# Fitting a nanobody to an archaeal NFACT domain

The surface this nanobody covers is made of strands and loops near the target's N-terminus, together with part of a helix, a lysine-bearing loop and the C-terminal tail. The target is an archaeal NFACT RNA-binding domain-containing protein, possibly just one domain of it.

Target sequence: MANFRKFTTSSGKIVLGGKSAENNEKLIKQVNPEETVLHTKAPGSPFANLKGKATKKDIKEAAVFCARYSQDWRDNKKDMIVHYFKGKDIYKNKLMPTGTFGVRKFKEITVKKEDIEKFQGEQK

Starting nanobody: EVQLVESGGGLVQAGGSLRLSCVASGIDLSNDWLAWYRQPPGNERDWVATIAGGRLFYADSVKGRFTVSRDNAKNTLYLQMNSLEPEDTATYYCWDVDDVIWGQGTLVTVSS

This is the structural model for those sequences.
């Protein structure tokens, strides 16, 4: 069992999130090259993977999810910058610790504190 | 061993219907989030439908035409596809979200 965090966007698309450094490794291994992956600008974030094609609305909702489970949110409770990128832009060399990856290029989205506060958590 | 096996694909004329099945072995689907995705020729895998708890979601392009359902006694996920269009041509995959397991896919070809 992969034991990822899971969340449906308002449209019904699935976002998976890592729970630990080792779990983030498993999450990145299953990302398809053209899929969206998210991580907060600050360290201590889950990697989040939006499965399949993504719209701007999907990316915003996935970014809120990513921010909500980040260390930066736990510590600061402020608006947050989330990076998003494609699976194909992620790289790992043997010198990088577990759960650490490089990203060749990314885009940014600012997630408002109010939206993170309204997030209802993992759905079940 | 754990696997999902899709079946029910084939060639159908526009306006036709097909029912896809996804049978699981080695895992129990009863409480899992499940989804159908499809990959049109030469394109990325795209979302079709989700069962998540008691919630059902459909892509806009298939609403009203496709119905997802689950038979827990048979450990099977279904996709009923009605009013098929050529744009529905794709390989269809079932996905167990909780175990992150995909099926091998079943090809649906819709001719005009």
């Amino acid at each position: 069992m992969a034991n990822f965090r899971k969340f449906t966007t308002s449209s019904g698309k699935i976002v998976l999130g890592g729970k630990s450094a080792e779990n983030n490794e498993k999450l990145i291994k299953q990302v398809n090259p053209e899929e969206t992956v998210l991580h907060t600008k600050a360290p201590g974030s889950p990697f989040a993977n939006l499965k399949g094609k993504a719209t701007k609305k999907d990316i915003k909702e996935a970014a809120v999810f990513c921010a909500r489970y980040s260390q930066d949110w736990r510590d600061n409770k402020k608006d947050m910058i989330v990076h998003y990128f494609k699976g194909k832009d992620i790289y790992k060399n043997k010198l990088m610790p577990t759960g650490t990856f490089g990203v060749r290029k990314f885009k940014e989205i600012t997630v408002k504190k109010e939206d993170i506060e309204k997030f209802q958590g993992e759905q079940k | 061993e754990v696997q999902l096996v899709e079946s029910g694909g084939g060639l159908v004329q526009a306006g036709g219907s097909l029912r896809l099945s996804c049978v699981a072995s080695g895992i129990d689907l009863s409480n899992d989030w499940l989804a159908w995705y499809r990959q049109p020729p030469g394109n990325e895998r795209d979302w079709v439908a989700t069962i998540a708890g008691g919630r059902l979601f459909y892509a806009d392009s298939v609403k009203g035409r496709f119905t997802v359902s689950r038979d827990n006694a048979k450990n099977t996920l279904y996709l009923q596809m009605n009013s098929l269009e050529p744009e529905d041509t794709a390989t269809y995959y079932c996905w167990d979200v909780d175990d992150v397991i995909w099926g091998q896919g079943t090809l649906v070809t819709v001719s005009s």

Every structure and binding outcome here comes from computation rather than experiment. Nanobody residues are numbered sequentially, without an antibody numbering scheme. Each round makes substitutions in the template, the best design so far, and is judged against it.

## Round 1

Problem. The binder's Asn31 in CDR1 has no stable target contact, and Asp99 in CDR3 grazes target Met1. Is predicted binding lost with Asn31Asp and Asp99Asn?

Solution. No, it is gained, and this variant becomes the template. Asp31 stays clear of the target and Asn99 still grazes Met1, so the contacts leave the gain unexplained.

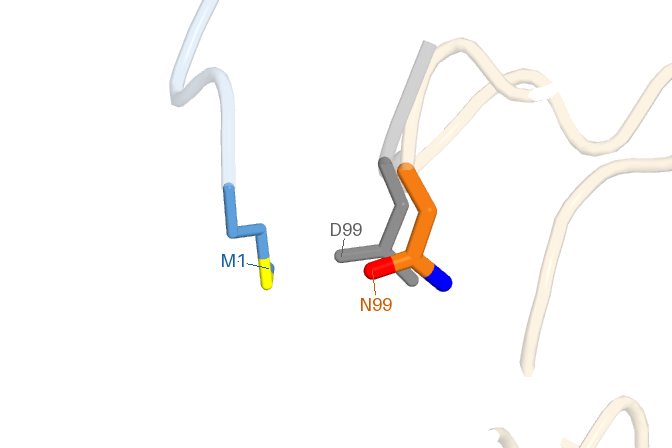
Asp99Asn near Met1, with the old side chain gray, the new one orange and target residues blue. The close-ups each come from a single predicted structure, whose polar contacts are dashed; the text follows the consensus of the predictions, so the two can differ.

## Round 2

Problem. Trp33 in CDR1 lies against target Lys6, Phe7, Thr8, Ile14, Gln123 and Lys124, hydrogen-bonding to the Lys124 backbone. Val97 in CDR3 touches target Ile14. Is Trp33Ala with Val97Ile predicted to be affinity-enhancing, affinity-reducing or neutral?

Solution. Strongly affinity-reducing, with no reliable bound structure. Removing the broad indole ring is a plausible cause, though Ile97 may contribute.

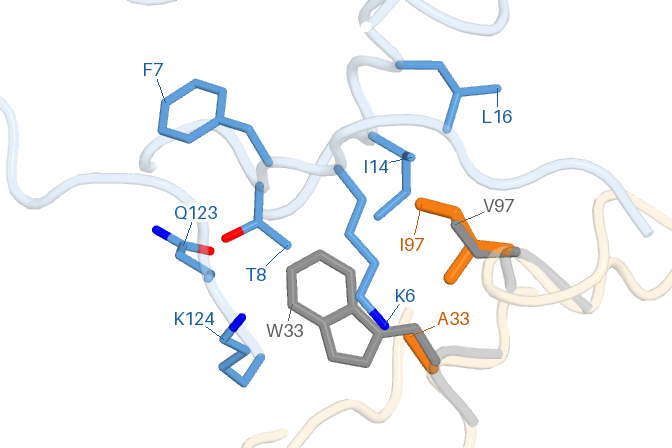
Trp33Ala and Val97Ile, overlaid on the template's pose, near target Lys6, Thr8 and Ile14.

## Round 3

Problem. In CDR2, Thr50 hydrogen-bonds to the target's Gly12 backbone, and Ala52 brushes target Thr8. Would Thr50Val with Ala52Thr be worth keeping?

Solution. No, predicted binding declines sharply. Val50 meets target Ile14 but has no hydroxyl for Gly12, while Thr52 only skims Thr8 and Gln123. The binder's Arg55 also loses its bond to Thr8. Added hydrophobic contact seems a poor exchange for these polar links.

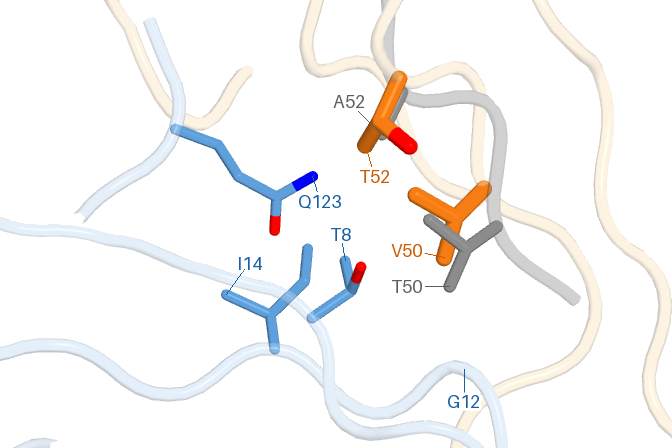
Thr50Val and Ala52Thr with target Thr8, Gly12, Ile14 and Gln123.

## Round 4

Problem. The binder's Trp33 spans the target's first strand and tail, and Thr50 bonds to target Gly12. Is predicted binding lost with Trp33Phe and Thr50Asp?

Solution. Yes, it falls steeply, and no dependable pose emerges. Phenylalanine lacks the indole NH, and aspartate cannot ordinarily donate a hydrogen bond as threonine does. Either could matter.

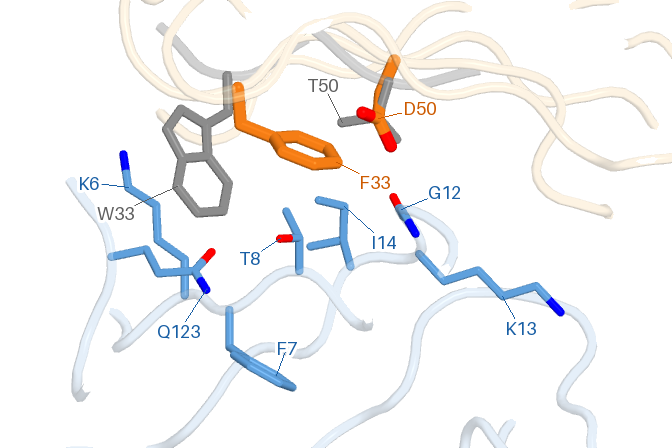
Trp33Phe and Thr50Asp, overlaid on the template's pose, near target Lys6, Thr8 and Gly12.

## Round 5

Problem. Thr50 bonds to target Gly12, and Asp98 in CDR3 forms a salt bridge with target Lys6. Classify the predicted effect of Thr50His with Asp98Gln on affinity.

Solution. Strongly affinity-reducing. His50 keeps the Gly12 bond, adds one to Thr8 and touches Ile14, but neutral Gln98 merely grazes Ala2 and Lys6. The binder's Arg55 releases Thr8 and Gln123. The missing salt bridge and a disturbed CDR2 probably outweigh the new contacts.

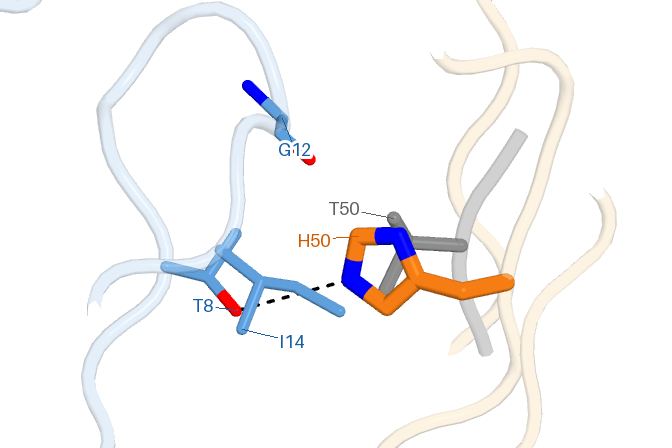
Thr50His with target Thr8, Gly12 and Ile14.

## Round 6

Problem. In CDR3, Asp98 pairs with target Lys6, and Val100 rests on target Ala2, Phe4 and Gln30. Would Asp98Arg with Val100Arg be worth adopting?

Solution. No, predicted binding is far poorer, and the complex cannot be modelled reliably. Arg98 would likely repel Lys6, while Arg100 would bring a long, charged side chain to a largely nonpolar patch.

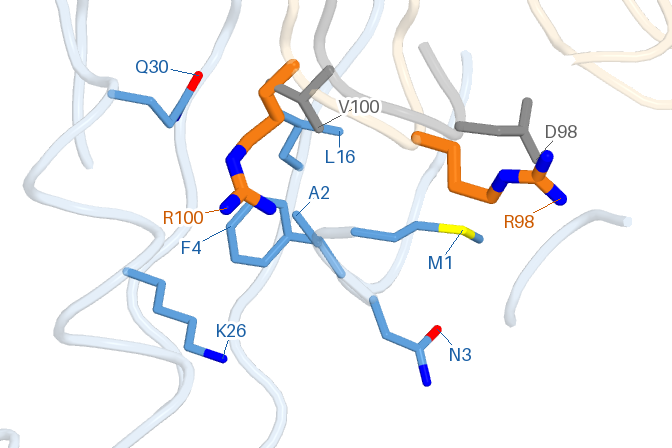
Asp98Arg and Val100Arg, overlaid on the template's pose, near target Ala2, Phe4 and Gln30.

## Round 7

Problem. The binder's Ala52 and Asn99 lightly touch target Thr8 and Met1, respectively. Is predicted binding lost with Ala52Gln and Asn99Met?

Solution. Yes, by a wide margin. Met99 settles against Met1 and Gln52 still only brushes Thr8, while the binder's Arg55 loses its bonds to Thr8 and Gln123. A larger residue at 52 may unsettle its CDR2 neighbors.

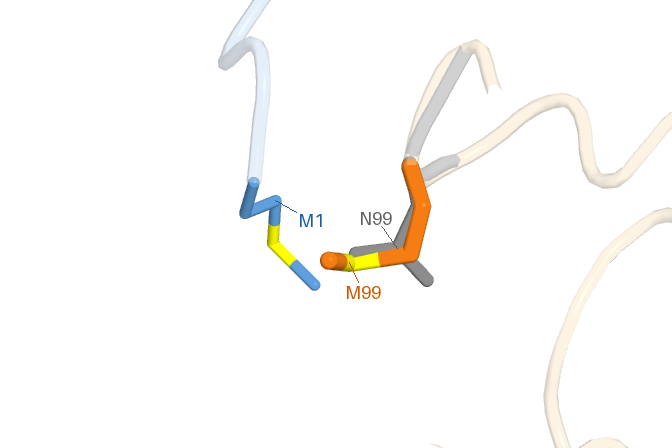
Asn99Met beside target Met1.

## Round 8

Problem. The binder's Thr50 bonds to target Gly12, and Ala52 skims target Thr8. Do Thr50Val and Ala52Asn enhance, reduce or preserve predicted affinity?

Solution. They greatly reduce it. Asn52 hydrogen-bonds to Thr8 and Gln123, but Val50 again trades Gly12 for Ile14. The binder's Trp33 leaves Thr8, and its Glu44 approaches the like-charged target Glu34. The new bonds apparently cannot offset these shifts.

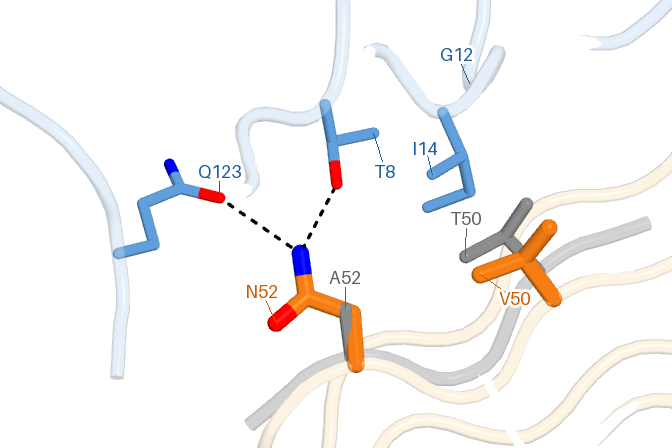
Thr50Val and Ala52Asn with target Thr8, Gly12, Ile14 and Gln123.

## Round 9

Problem. In CDR2, Ala52 brushes target Thr8, and Phe57 covers target Ser11 and Gly12. Are Ala52Asp and Phe57Tyr worth keeping?

Solution. No, predicted binding declines. Asp52 bonds to Thr8, and Tyr57 lies on Thr8 and Gly12. The binder's Trp33 loses Thr8, Gln123 and its Lys124 bond, suggesting competition for space around Thr8.

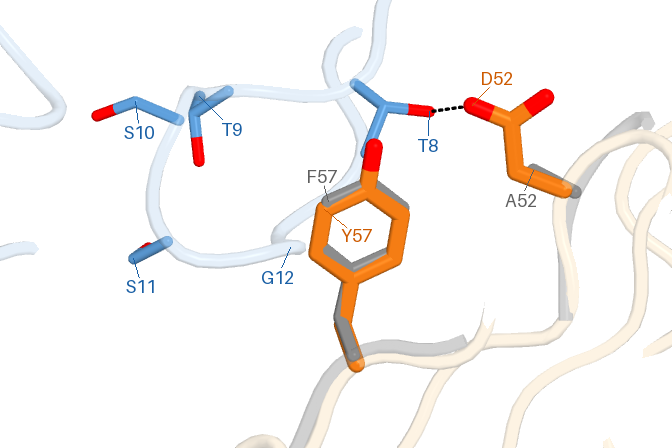
Ala52Asp and Phe57Tyr beside target Thr8 through Gly12.

## Round 10

Problem. The binder's Phe57 covers target Ser11 and Gly12, and Val97 touches target Ile14. Is predicted binding lost with Phe57Leu and Val97Asn?

Solution. Yes, heavily, and no convincing pose is found. Leucine removes a flat ring from the target's turn, and asparagine puts a polar group against a hydrophobic side chain. Either could be responsible.

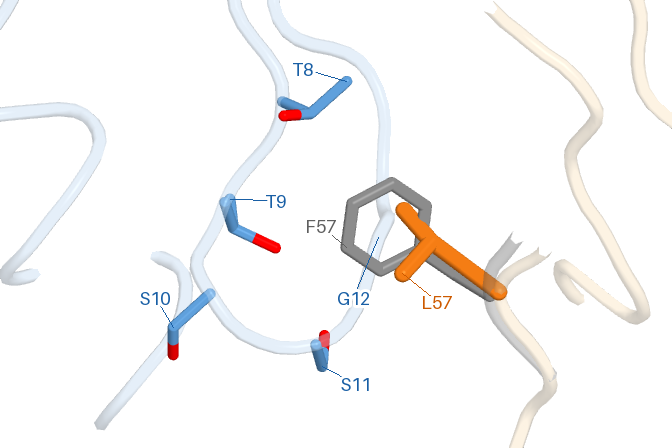
Phe57Leu, overlaid on the template's pose, beside target Thr8 through Gly12.

## Round 11

Problem. The binder's Ala52 grazes target Thr8, and Asn99 grazes target Met1. Classify the predicted effect of Ala52Val with Asn99Gly on affinity.

Solution. Affinity-reducing. Val52 skims Thr8 and Lys124, while Gly99 has no lasting contact. The binder's Trp33 and Arg55 both lose Thr8, which again suggests crowding at 52, although glycine could also loosen CDR3.

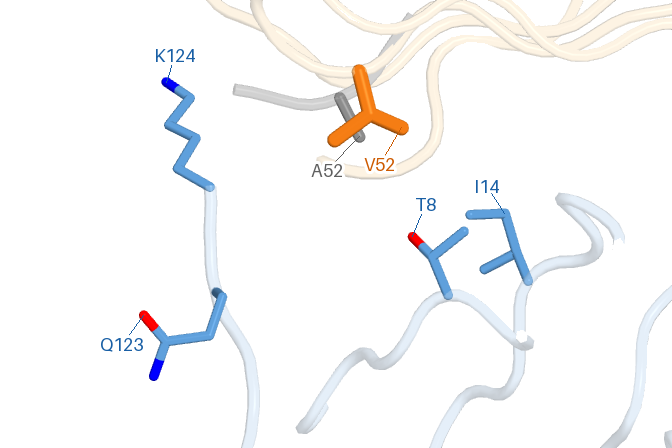
Ala52Val with target Thr8, Ile14, Gln123 and Lys124.

## Round 12

Problem. Asp32 in CDR1 has no stable target contact, while Trp95 in CDR3 lies against target Ile14, Leu16 and Lys51. Would Asp32Asn with Trp95Phe be worth keeping?

Solution. Yes, predicted binding improves greatly, and this variant becomes the template. Asn32 remains off the target, and Phe95 retains only Lys51. Elsewhere, the binder's Trp47 gains a bond to the Gly12 backbone and Val97 reaches Lys6, though Trp33 leaves Ile14. The smaller ring may let the surfaces settle together, but its effect cannot be separated from that of Asn32.

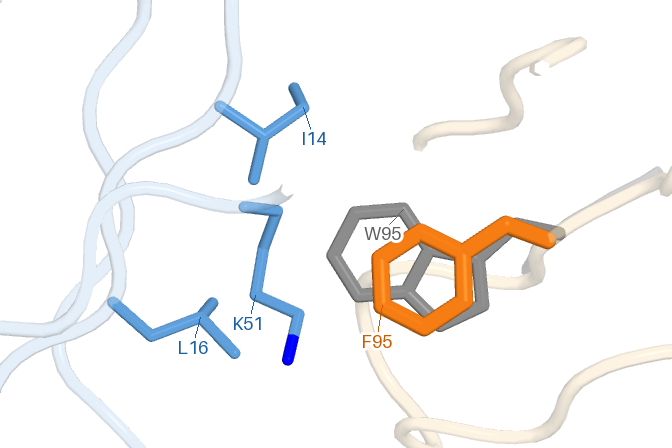
Trp95Phe with target Ile14, Leu16 and Lys51.

## Round 13

Problem. In CDR2, Gly53 brushes target Lys124, and Arg55 hydrogen-bonds to target Thr8 and Gln123. Is predicted binding lost with Gly53Gln and Arg55Tyr?

Solution. Yes, it declines. Gln53 bonds to the Lys124 backbone, but Tyr55 finds no steady partner, and the binder's Trp47 and Thr50 lose their Gly12 bonds. Arginine's long reach may help hold this loop in place.

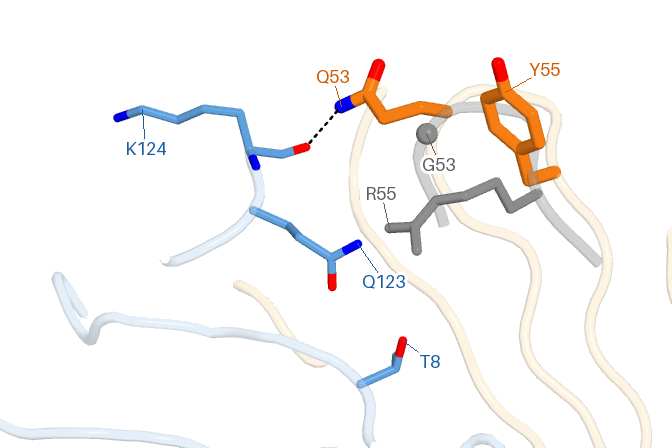
Gly53Gln and Arg55Tyr with target Thr8, Gln123 and Lys124.

## Round 14

Problem. The binder's Phe57 covers target Ser11 and Gly12, and Val97 touches target Lys6 and Ile14. Is Phe57Tyr with Val97Leu predicted to be affinity-enhancing, affinity-reducing or neutral?

Solution. Strongly affinity-reducing. Tyr57 keeps the same partners and Leu97 adds Leu16, yet hydrogen bonds vanish between binder Trp47 and Gly12, Arg55 and Thr8, and Asp98 and Ala2. Extra bulk may wedge the surfaces apart.

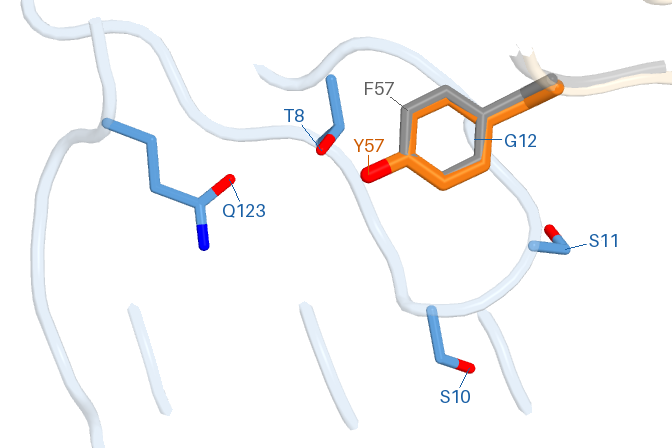
Phe57Tyr with target Thr8, Ser11, Gly12 and Gln123.

## Round 15

Problem. The binder's Val97 touches target Lys6 and Ile14, and Asn99 grazes target Met1 and Ala2. Would Val97Ile with Asn99Asp be worth adopting?

Solution. No, predicted binding declines. Ile97 keeps Ile14 but loses Lys6, and Asp99 makes the same faint contacts. Isoleucine may fit less well, but this also reverses a round 1 substitution, so the cause is uncertain.

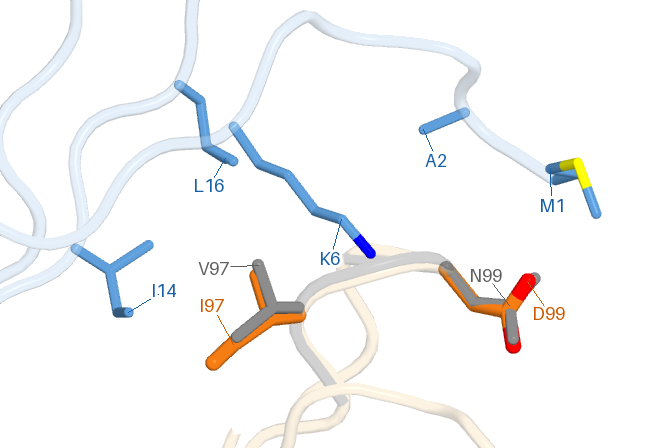
Val97Ile and Asn99Asp with target Met1, Ala2, Lys6 and Ile14.

## Round 16

Problem. The binder's Trp33 lies against target Lys6, Phe7, Thr8, Gln123 and Lys124, while Tyr58 in CDR2 brushes target Ser11. Is predicted binding lost with Trp33Tyr and Tyr58Arg?

Solution. Yes, it drops sharply. Tyr33 bonds to the Lys124 backbone but gives up Phe7 and Thr8. Arg58 makes no lasting contact, and the binder's Arg55 loses Thr8. The smaller ring at 33 probably covers too little of the strand.

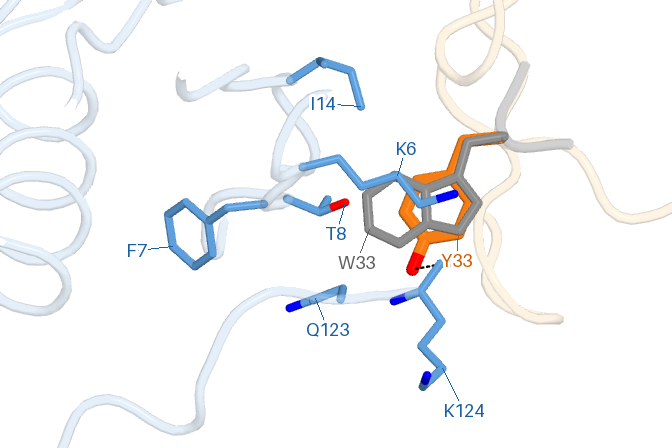
Trp33Tyr with target Lys6, Phe7, Thr8, Gln123 and Lys124.

## The best design

The round 12 variant is the best overall, carrying Asn31Asp, Asp32Asn, Trp95Phe and Asp99Asn. It is predicted to bind far better than the start, with a confidently modelled interface.

Final nanobody: EVQLVESGGGLVQAGGSLRLSCVASGIDLSDNWLAWYRQPPGNERDWVATIAGGRLFYADSVKGRFTVSRDNAKNTLYLQMNSLEPEDTATYYCFDVDNVIWGQGTLVTVSS

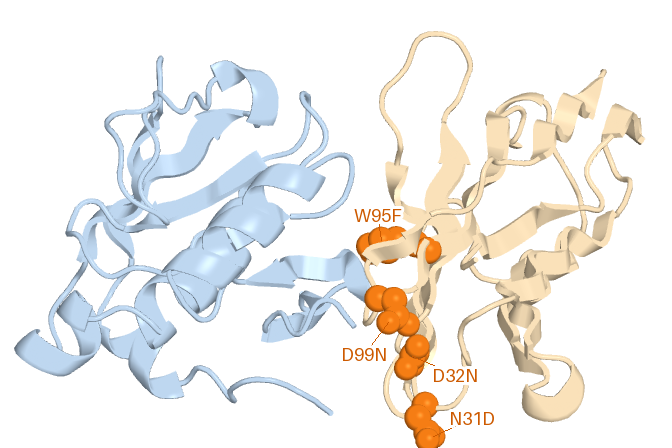
The final complex, with the target pale blue, the binder pale orange and side chains that differ from the start as orange spheres.

## What the target wants

Because substitutions come in pairs, preferences at single positions are inferences. The predictions favor a broad tryptophan at binder position 33, spanning the target's first strand and tail. In CDR2 they favor a small hydroxyl-bearing Thr50 for the Gly12 backbone, a compact Ala52, Arg55 to bond with Thr8 and Gln123, and a flat Phe57 over Ser11 and Gly12.

In CDR3 they favor Phe95 against Lys51 (with Asn32 in CDR1), small hydrophobic valines at 97 and 100, and acidic Asp98 opposite Lys6. The framework contributes too, though it is never varied: Trp47 lies along target Ser11 to Lys13, while Tyr37 and Glu44 to Asp46 hold the target's Lys51 to Lys53 loop.

The predictions discourage shrinking Trp33, enlarging Ala52 or Val97, removing the negative charge at 98 and placing arginines at 98 and 100. They also disfavor new contacts that come at the expense of the existing hydrogen bonds to target Thr8 and Gly12.